# Side-chain requirements at a nanobody interface with a helix-turn-helix protein

A phenylalanine near the end of the target chain, followed by two acidic residues and a terminal leucine, was the most distinctive residue of the site examined here. The target was a bacterial helix-turn-helix domain-containing protein, and the binder was a 122-residue nanobody.

Target sequence: MRPKKKSLGLVIVSLREHAKLSQELLAERAGVHRTYISQLERNLKSPTVETLTKIAFALGHKASRLLQLMEGDFDEL

Starting nanobody: QVQLVESGGGSVQPGESLRLSCQASGRNTLFLIMAWYRQAPGKQRELVARISLFGRTKYGDSAWGRFTISRDNTRNTVYLQMTSLNVEDTAVYYCNGLAYVNYDDDELHDYWGRGTQVTVSS

Structure prediction before any mutation:
């Protein structure tokens, strides 16, 4: 059985906490408002590809990695 | 550069509890899965418990409801809470992690701690 996919919000929260970043510091690095980070983490907004890429870079990753984590395949390891 | 360091091992009597901790370090390192394995003398290393970045857990047969794995992503730490310990739990407990180590590297790398001894004896 394939693992369940992960929401973008869950991925962002998990990566941000792993990187020891506050929502405010992540927002500052990504060039967005903290409120937008909070909304993304609660799955209330969907970013453009450009904005997703900025957030991923601020987290220390490429956008493709965030998308890969959303697919959830590693949970079967 | 990437290190997994276990702590919290020691000697206890049957029925007692221990909490193991494993601190993960490494710049630009994303630990997708962290786990505890154990190896008793003369036996093969076996999975005790694992936990994903998103909190999904899996337990080996040896844990059978007595052990709980948890993870604090803000501290990059994984814990194993062990209760109702018995002599058969005597082993070296190893922290294990599967991680991406570079921004552009898509290969998962397997890391192991040095282990911490848990001894249960009356």

Every structure and outcome below reflects a computational prediction of the interface, not a laboratory measurement. Each mutant was compared with the current lead, initially the starting nanobody, and its substitutions were retained only if it did better.

## CDR1 and the target's Leu15 and His18

The Leu30Val mutant, set against the current lead, was predicted to be a weaker binder. Leu30 of CDR1 had rested against the target's Leu15, His18 and His61, whereas the mutant could not be placed reliably. The shorter, β-branched valine may have been unable to span this patch.

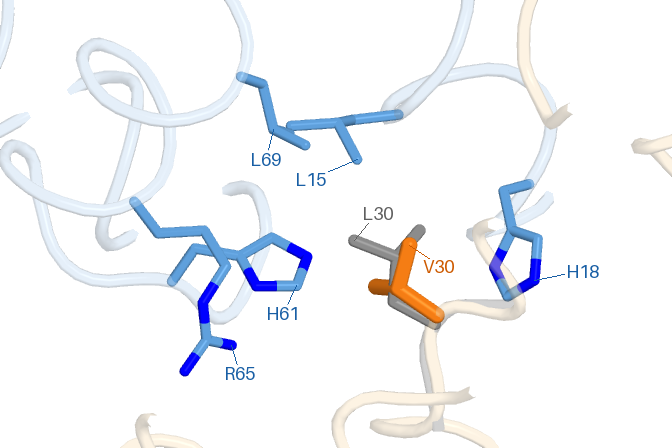
Leu30Val, with the old side chain in gray, the new one in orange, and target residues including Leu15, His18 and His61 in blue. Dashes in these pictures mark polar contacts in a single prediction; only those that persist from model to model count as bonds in the text.

## CDR3 and the target loop from Gly60 to Lys62

For Tyr103Trp, modelled binding showed parity with the current lead. Tyr103 of CDR3 had lain along the target's Gly60, His61 and Lys62, hydrogen-bonding to the backbone of the latter two. Tryptophan only grazed this region, and the backbone hydrogen bond from binder Phe31 to target His18 disappeared. The contacts did not explain why these losses were tolerated.

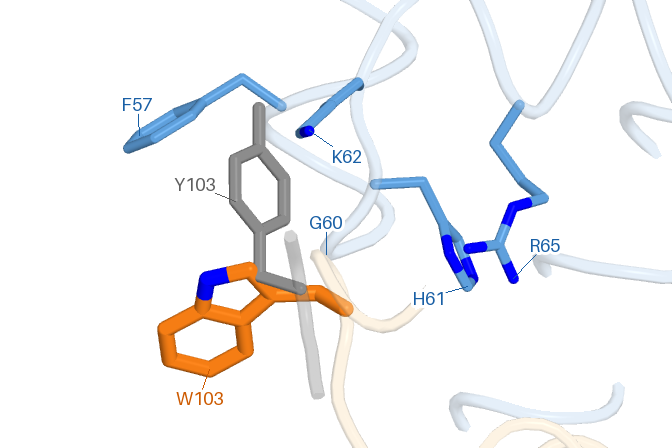
Tyr103Trp beside target Phe57, Gly60, His61, Lys62 and Arg65.

Against the current lead, Tyr103Arg tied on predicted affinity. Arginine lay against the target's Phe57, Gly60 and His61 without the tyrosine's hydrogen bonds. Binder Arg50 gained contact with target Leu77, while binder Phe31 lost its bond to His18 and binder Asp106 its salt bridge to Arg65. Tyrosine was retained.

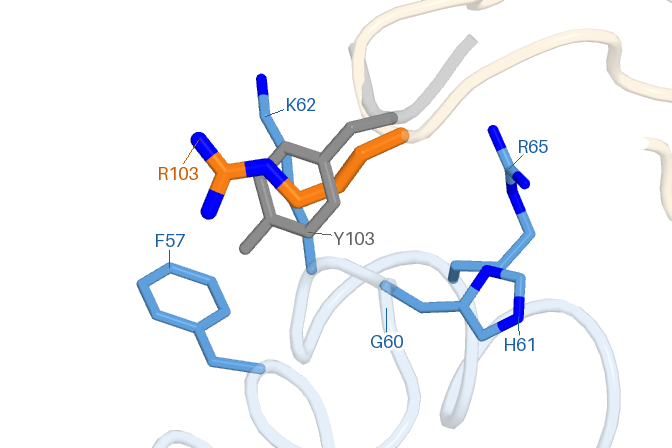
Tyr103Arg beside target Phe57, Gly60, His61, Lys62 and Arg65.

## CDR2, CDR3 and the target's C-terminal region

The double mutant Arg50Lys/Leu53Met seemed, in the model, to bind more strongly and became the current lead. In CDR2, Lys50 replaced arginine's hydrogen bonds to the backbone of target Asp75 and Leu77 with packing against Leu77. Leu53 had faced the target's Ser14 and His18, but Met53 reached Leu69 and Phe74, plausible partners for a flexible nonpolar chain. Binder Arg56 and Lys58 also met Leu77, and framework Thr74 gained a backbone hydrogen bond to target Lys20, although Phe31 lost its bond to His18. Neither substitution was tested alone, so neither could be given the credit.

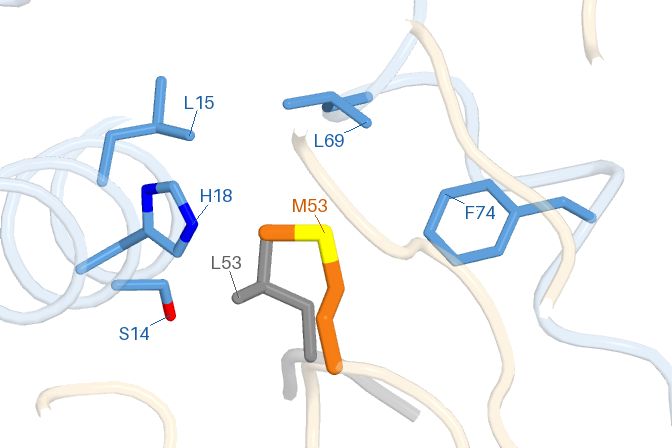
Leu53Met among target Ser14, Leu15, His18, Leu69 and Phe74.

For Lys58Tyr, predicted binding deteriorated. Lys58 of CDR2 had leaned on target Leu77, but tyrosine found no lasting partner. Binder Ile33 and Met53 lost their respective contacts with Leu77 and Leu69, and binder Ser52 lost its hydrogen bond to Asp75, suggesting that the rigid ring disturbed the surrounding interface.

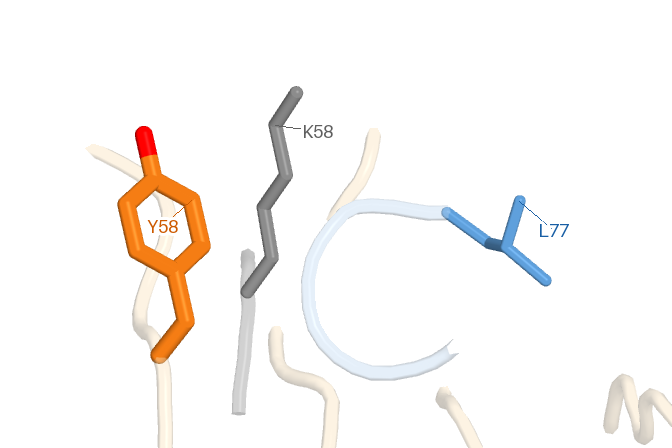
Lys58Tyr beside target Leu77.

The Ser52His/Tyr100Gln mutant, set against the current lead, was a far weaker binder in the prediction. Binder Ser52 had hydrogen-bonded to target Asp75, while Tyr100 of CDR3 had contacted Arg65 and hydrogen-bonded to Gln68. No dependable arrangement of the complex emerged. Crowding at position 52 or loss of the ring at position 100 could have been responsible, but their effects could not be separated.

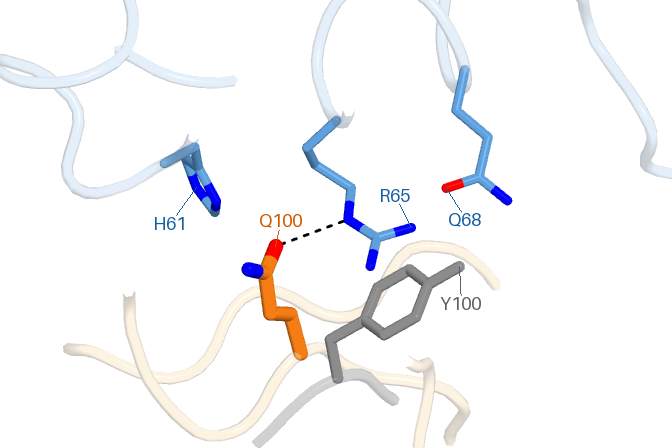
Tyr100Gln near target His61, Arg65 and Gln68.

For Tyr100Trp, computed binding showed a large gain, and this mutant became the current lead. Tryptophan gave up the hydrogen bond to target Gln68 but spread across Arg65, Gln68, Leu69 and Phe74. The larger indole probably covered nonpolar surface that tyrosine had not reached. Binder Ser52 and Phe54 added packing against Asp75 and Leu69, respectively, and the backbone of binder Tyr103 hydrogen-bonded to Arg65.

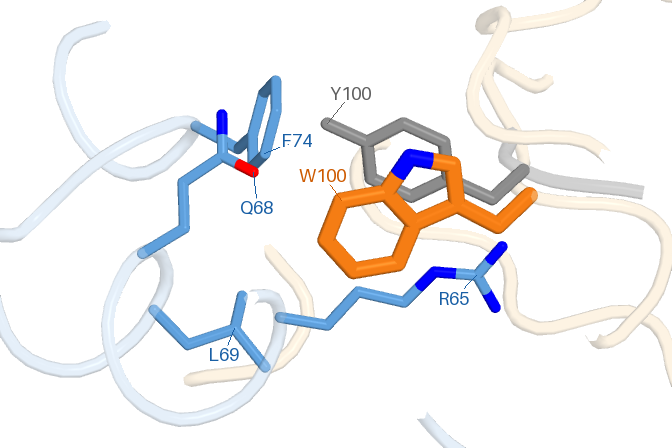
Tyr100Trp among target Arg65, Gln68, Leu69 and Phe74.

Against this current lead, Arg56Lys tied on predicted affinity and was not retained. Lysine preserved the CDR2 contacts with target Asp75 and Leu77 but lacked arginine's hydrogen bond to the Asp75 backbone, which therefore appeared dispensable.

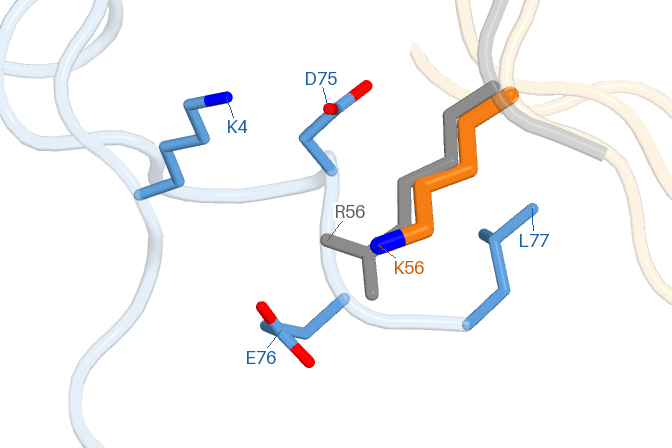
Arg56Lys near target Lys4, Asp75, Glu76 and Leu77.

Leu98Lys seemed, as modelled, to bind about as strongly as the current lead. Leu98 of CDR3 had touched target Leu77 in the starting design, but by this stage neither leucine nor lysine engaged the target consistently. A new hydrogen bond from binder Lys58 to the Leu77 backbone brought no evident benefit.

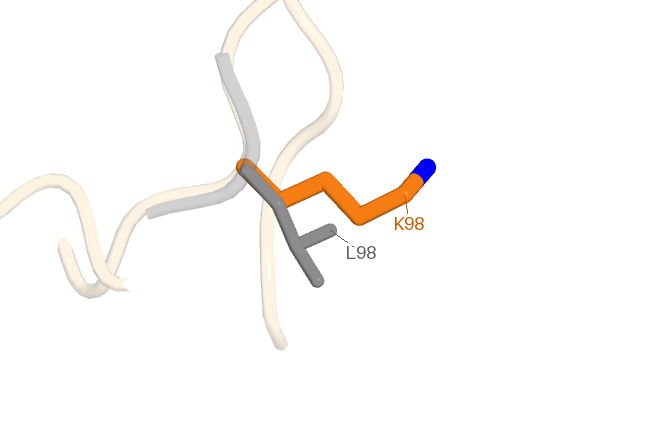
Leu98Lys, with no target residue close enough to be drawn.

## The surface around the target's His61 and Lys62

For Tyr103Phe, predicted binding persisted essentially unchanged. Phenylalanine kept the contacts with target Phe57, Gly60, His61 and Lys62, as well as the backbone hydrogen bond to Arg65, implying that the tyrosine hydroxyl contributed little. Elsewhere, binder Arg56 formed a salt bridge with target Asp75 but also approached the like-charged Lys6.

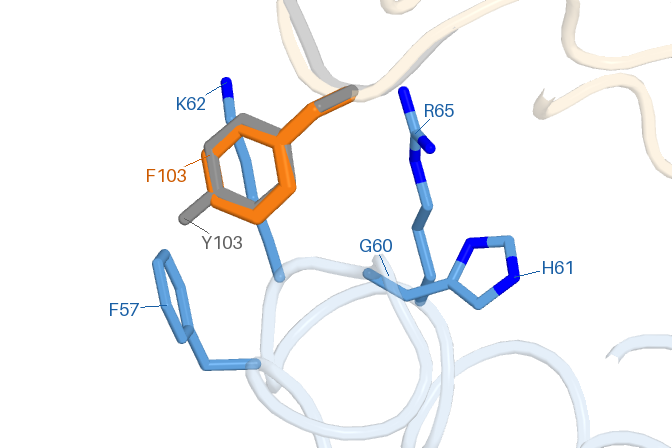
Tyr103Phe beside target Phe57, Gly60, His61, Lys62 and Arg65.

The Leu30Asp mutant was computed to be a far weaker binder than the current lead. With leucine no longer covering target Leu15, His18 and His61, the model found no convincing placement for the nanobody. Burying a short, charged carboxylate against this partly nonpolar patch would probably carry a heavy desolvation cost.

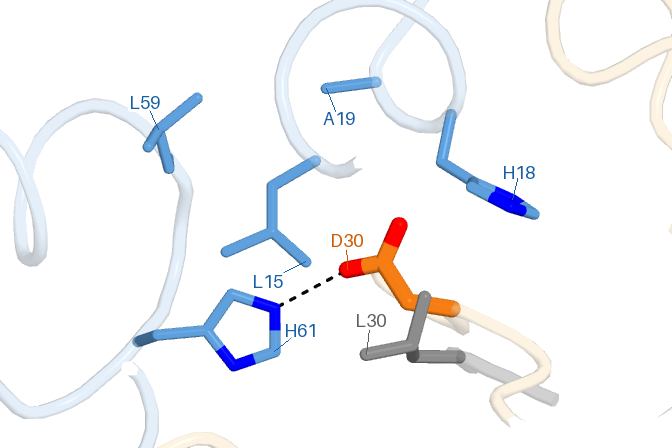
Leu30Asp among target Leu15, His18, Ala19, Leu59 and His61.

For Leu30Ile, modelled binding showed a loss relative to the current lead. Isoleucine still met target Leu15 and His61 but no longer touched His18, and new His18 contacts from binder Phe31 and Asn76 did not compensate. Together with the valine result, this suggested that the patch required leucine's shape as well as its hydrophobicity.

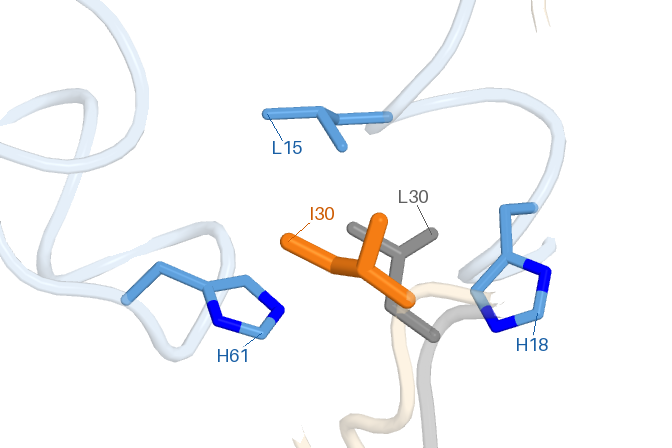
Leu30Ile beside target Leu15, His18 and His61.

Asp104Phe won on predicted affinity and became the current lead. At this CDR3 position, both side chains merely brushed target Lys62 and Arg65, so the contacts did not account for the improvement.

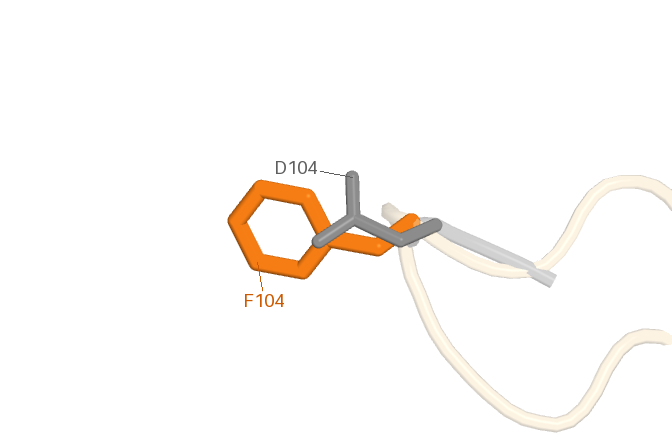
Asp104Phe, with no target residue near enough to be drawn.

## The target's charged residues and Phe74

The Ser52Gly/Tyr103Phe mutant seemed, in the model, to bind less strongly than the current lead. Ser52 had hydrogen-bonded to target Asp75 and rested against both Asp75 and Leu77, whereas glycine only skimmed Leu77. Binder Phe54 also lost contact with Asp75, while Met53 gained contact with target Leu15. Phe103 reproduced the tyrosine's contacts and had been neutral alone in the preceding lead, making removal of the serine side chain the likelier cause.

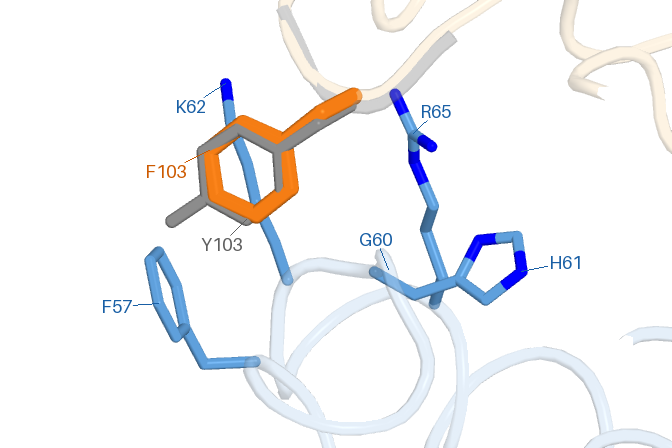
Tyr103Phe in the double mutant, beside target Phe57, Gly60, His61, Lys62 and Arg65.

For Asp106Gly, computed binding deteriorated sharply. Asp106 of CDR3 had lain against target Lys62 and formed salt bridges with both Lys62 and Arg65, and without it the binding geometry became uncertain. Loss of this charge pairing was a likely explanation, although glycine may also have loosened the loop.

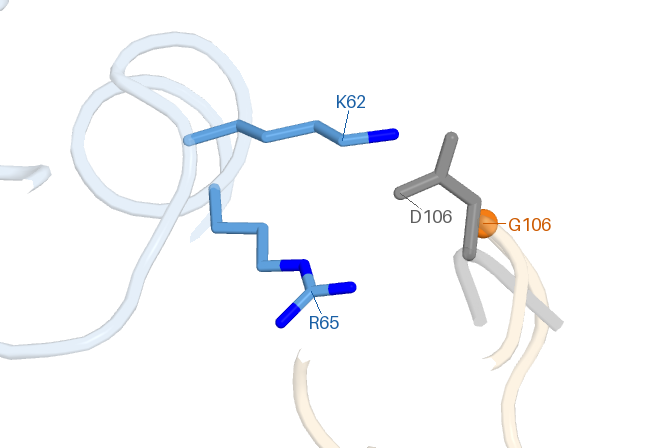
Asp106Gly laid onto the earlier design's pose, beside target Lys62 and Arg65.

The Leu108Ile mutant, set against the current lead, was predicted to be an equivalent binder and was not retained. Both isomers contacted target Phe74 from CDR3, suggesting that branching mattered less here than at binder position 30.

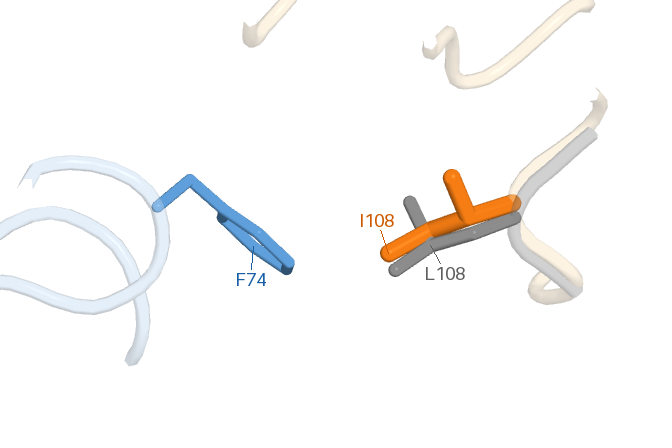
Leu108Ile beside target Phe74.

## The interface as a whole

The best design carried Arg50Lys, Leu53Met, Tyr100Trp and Asp104Phe. It was predicted to bind far better than the starting nanobody, and its interface was modelled with confidence.

Final nanobody: QVQLVESGGGSVQPGESLRLSCQASGRNTLFLIMAWYRQAPGKQRELVAKISMFGRTKYGDSAWGRFTISRDNTRNTVYLQMTSLNVEDTAVYYCNGLAWVNYFDDELHDYWGRGTQVTVSS

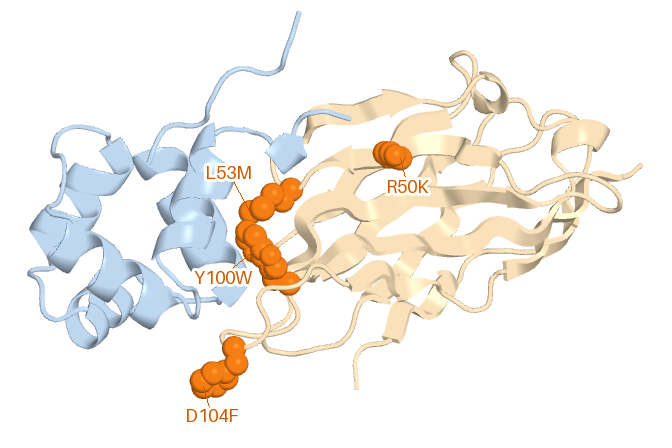
The whole final complex, with the target in pale blue, the binder in pale orange and the side chains that differ from the start as orange spheres.

The predictions favored an interface carried by leucine at binder position 30, against target Leu15, His18 and His61; tryptophan at 100, across Arg65, Leu69 and Phe74; and aspartate at 106, paired with Lys62 and Arg65. At the target's C-terminus, they favored lysine at binder position 58 beside Leu77 and, less directly, serine at 52 bonded to Asp75. Lys50 and Met53 were preferred as a pair, and Phe104 for reasons that remained unclear. Binder positions 56, 98, 103 and 108 tolerated the single substitutions tried, without benefit. The changes to avoid were β-branching or negative charge at 30, tyrosine at 58, glycine at 106 and probably at 52, and the combination of histidine at 52 with glutamine at 100.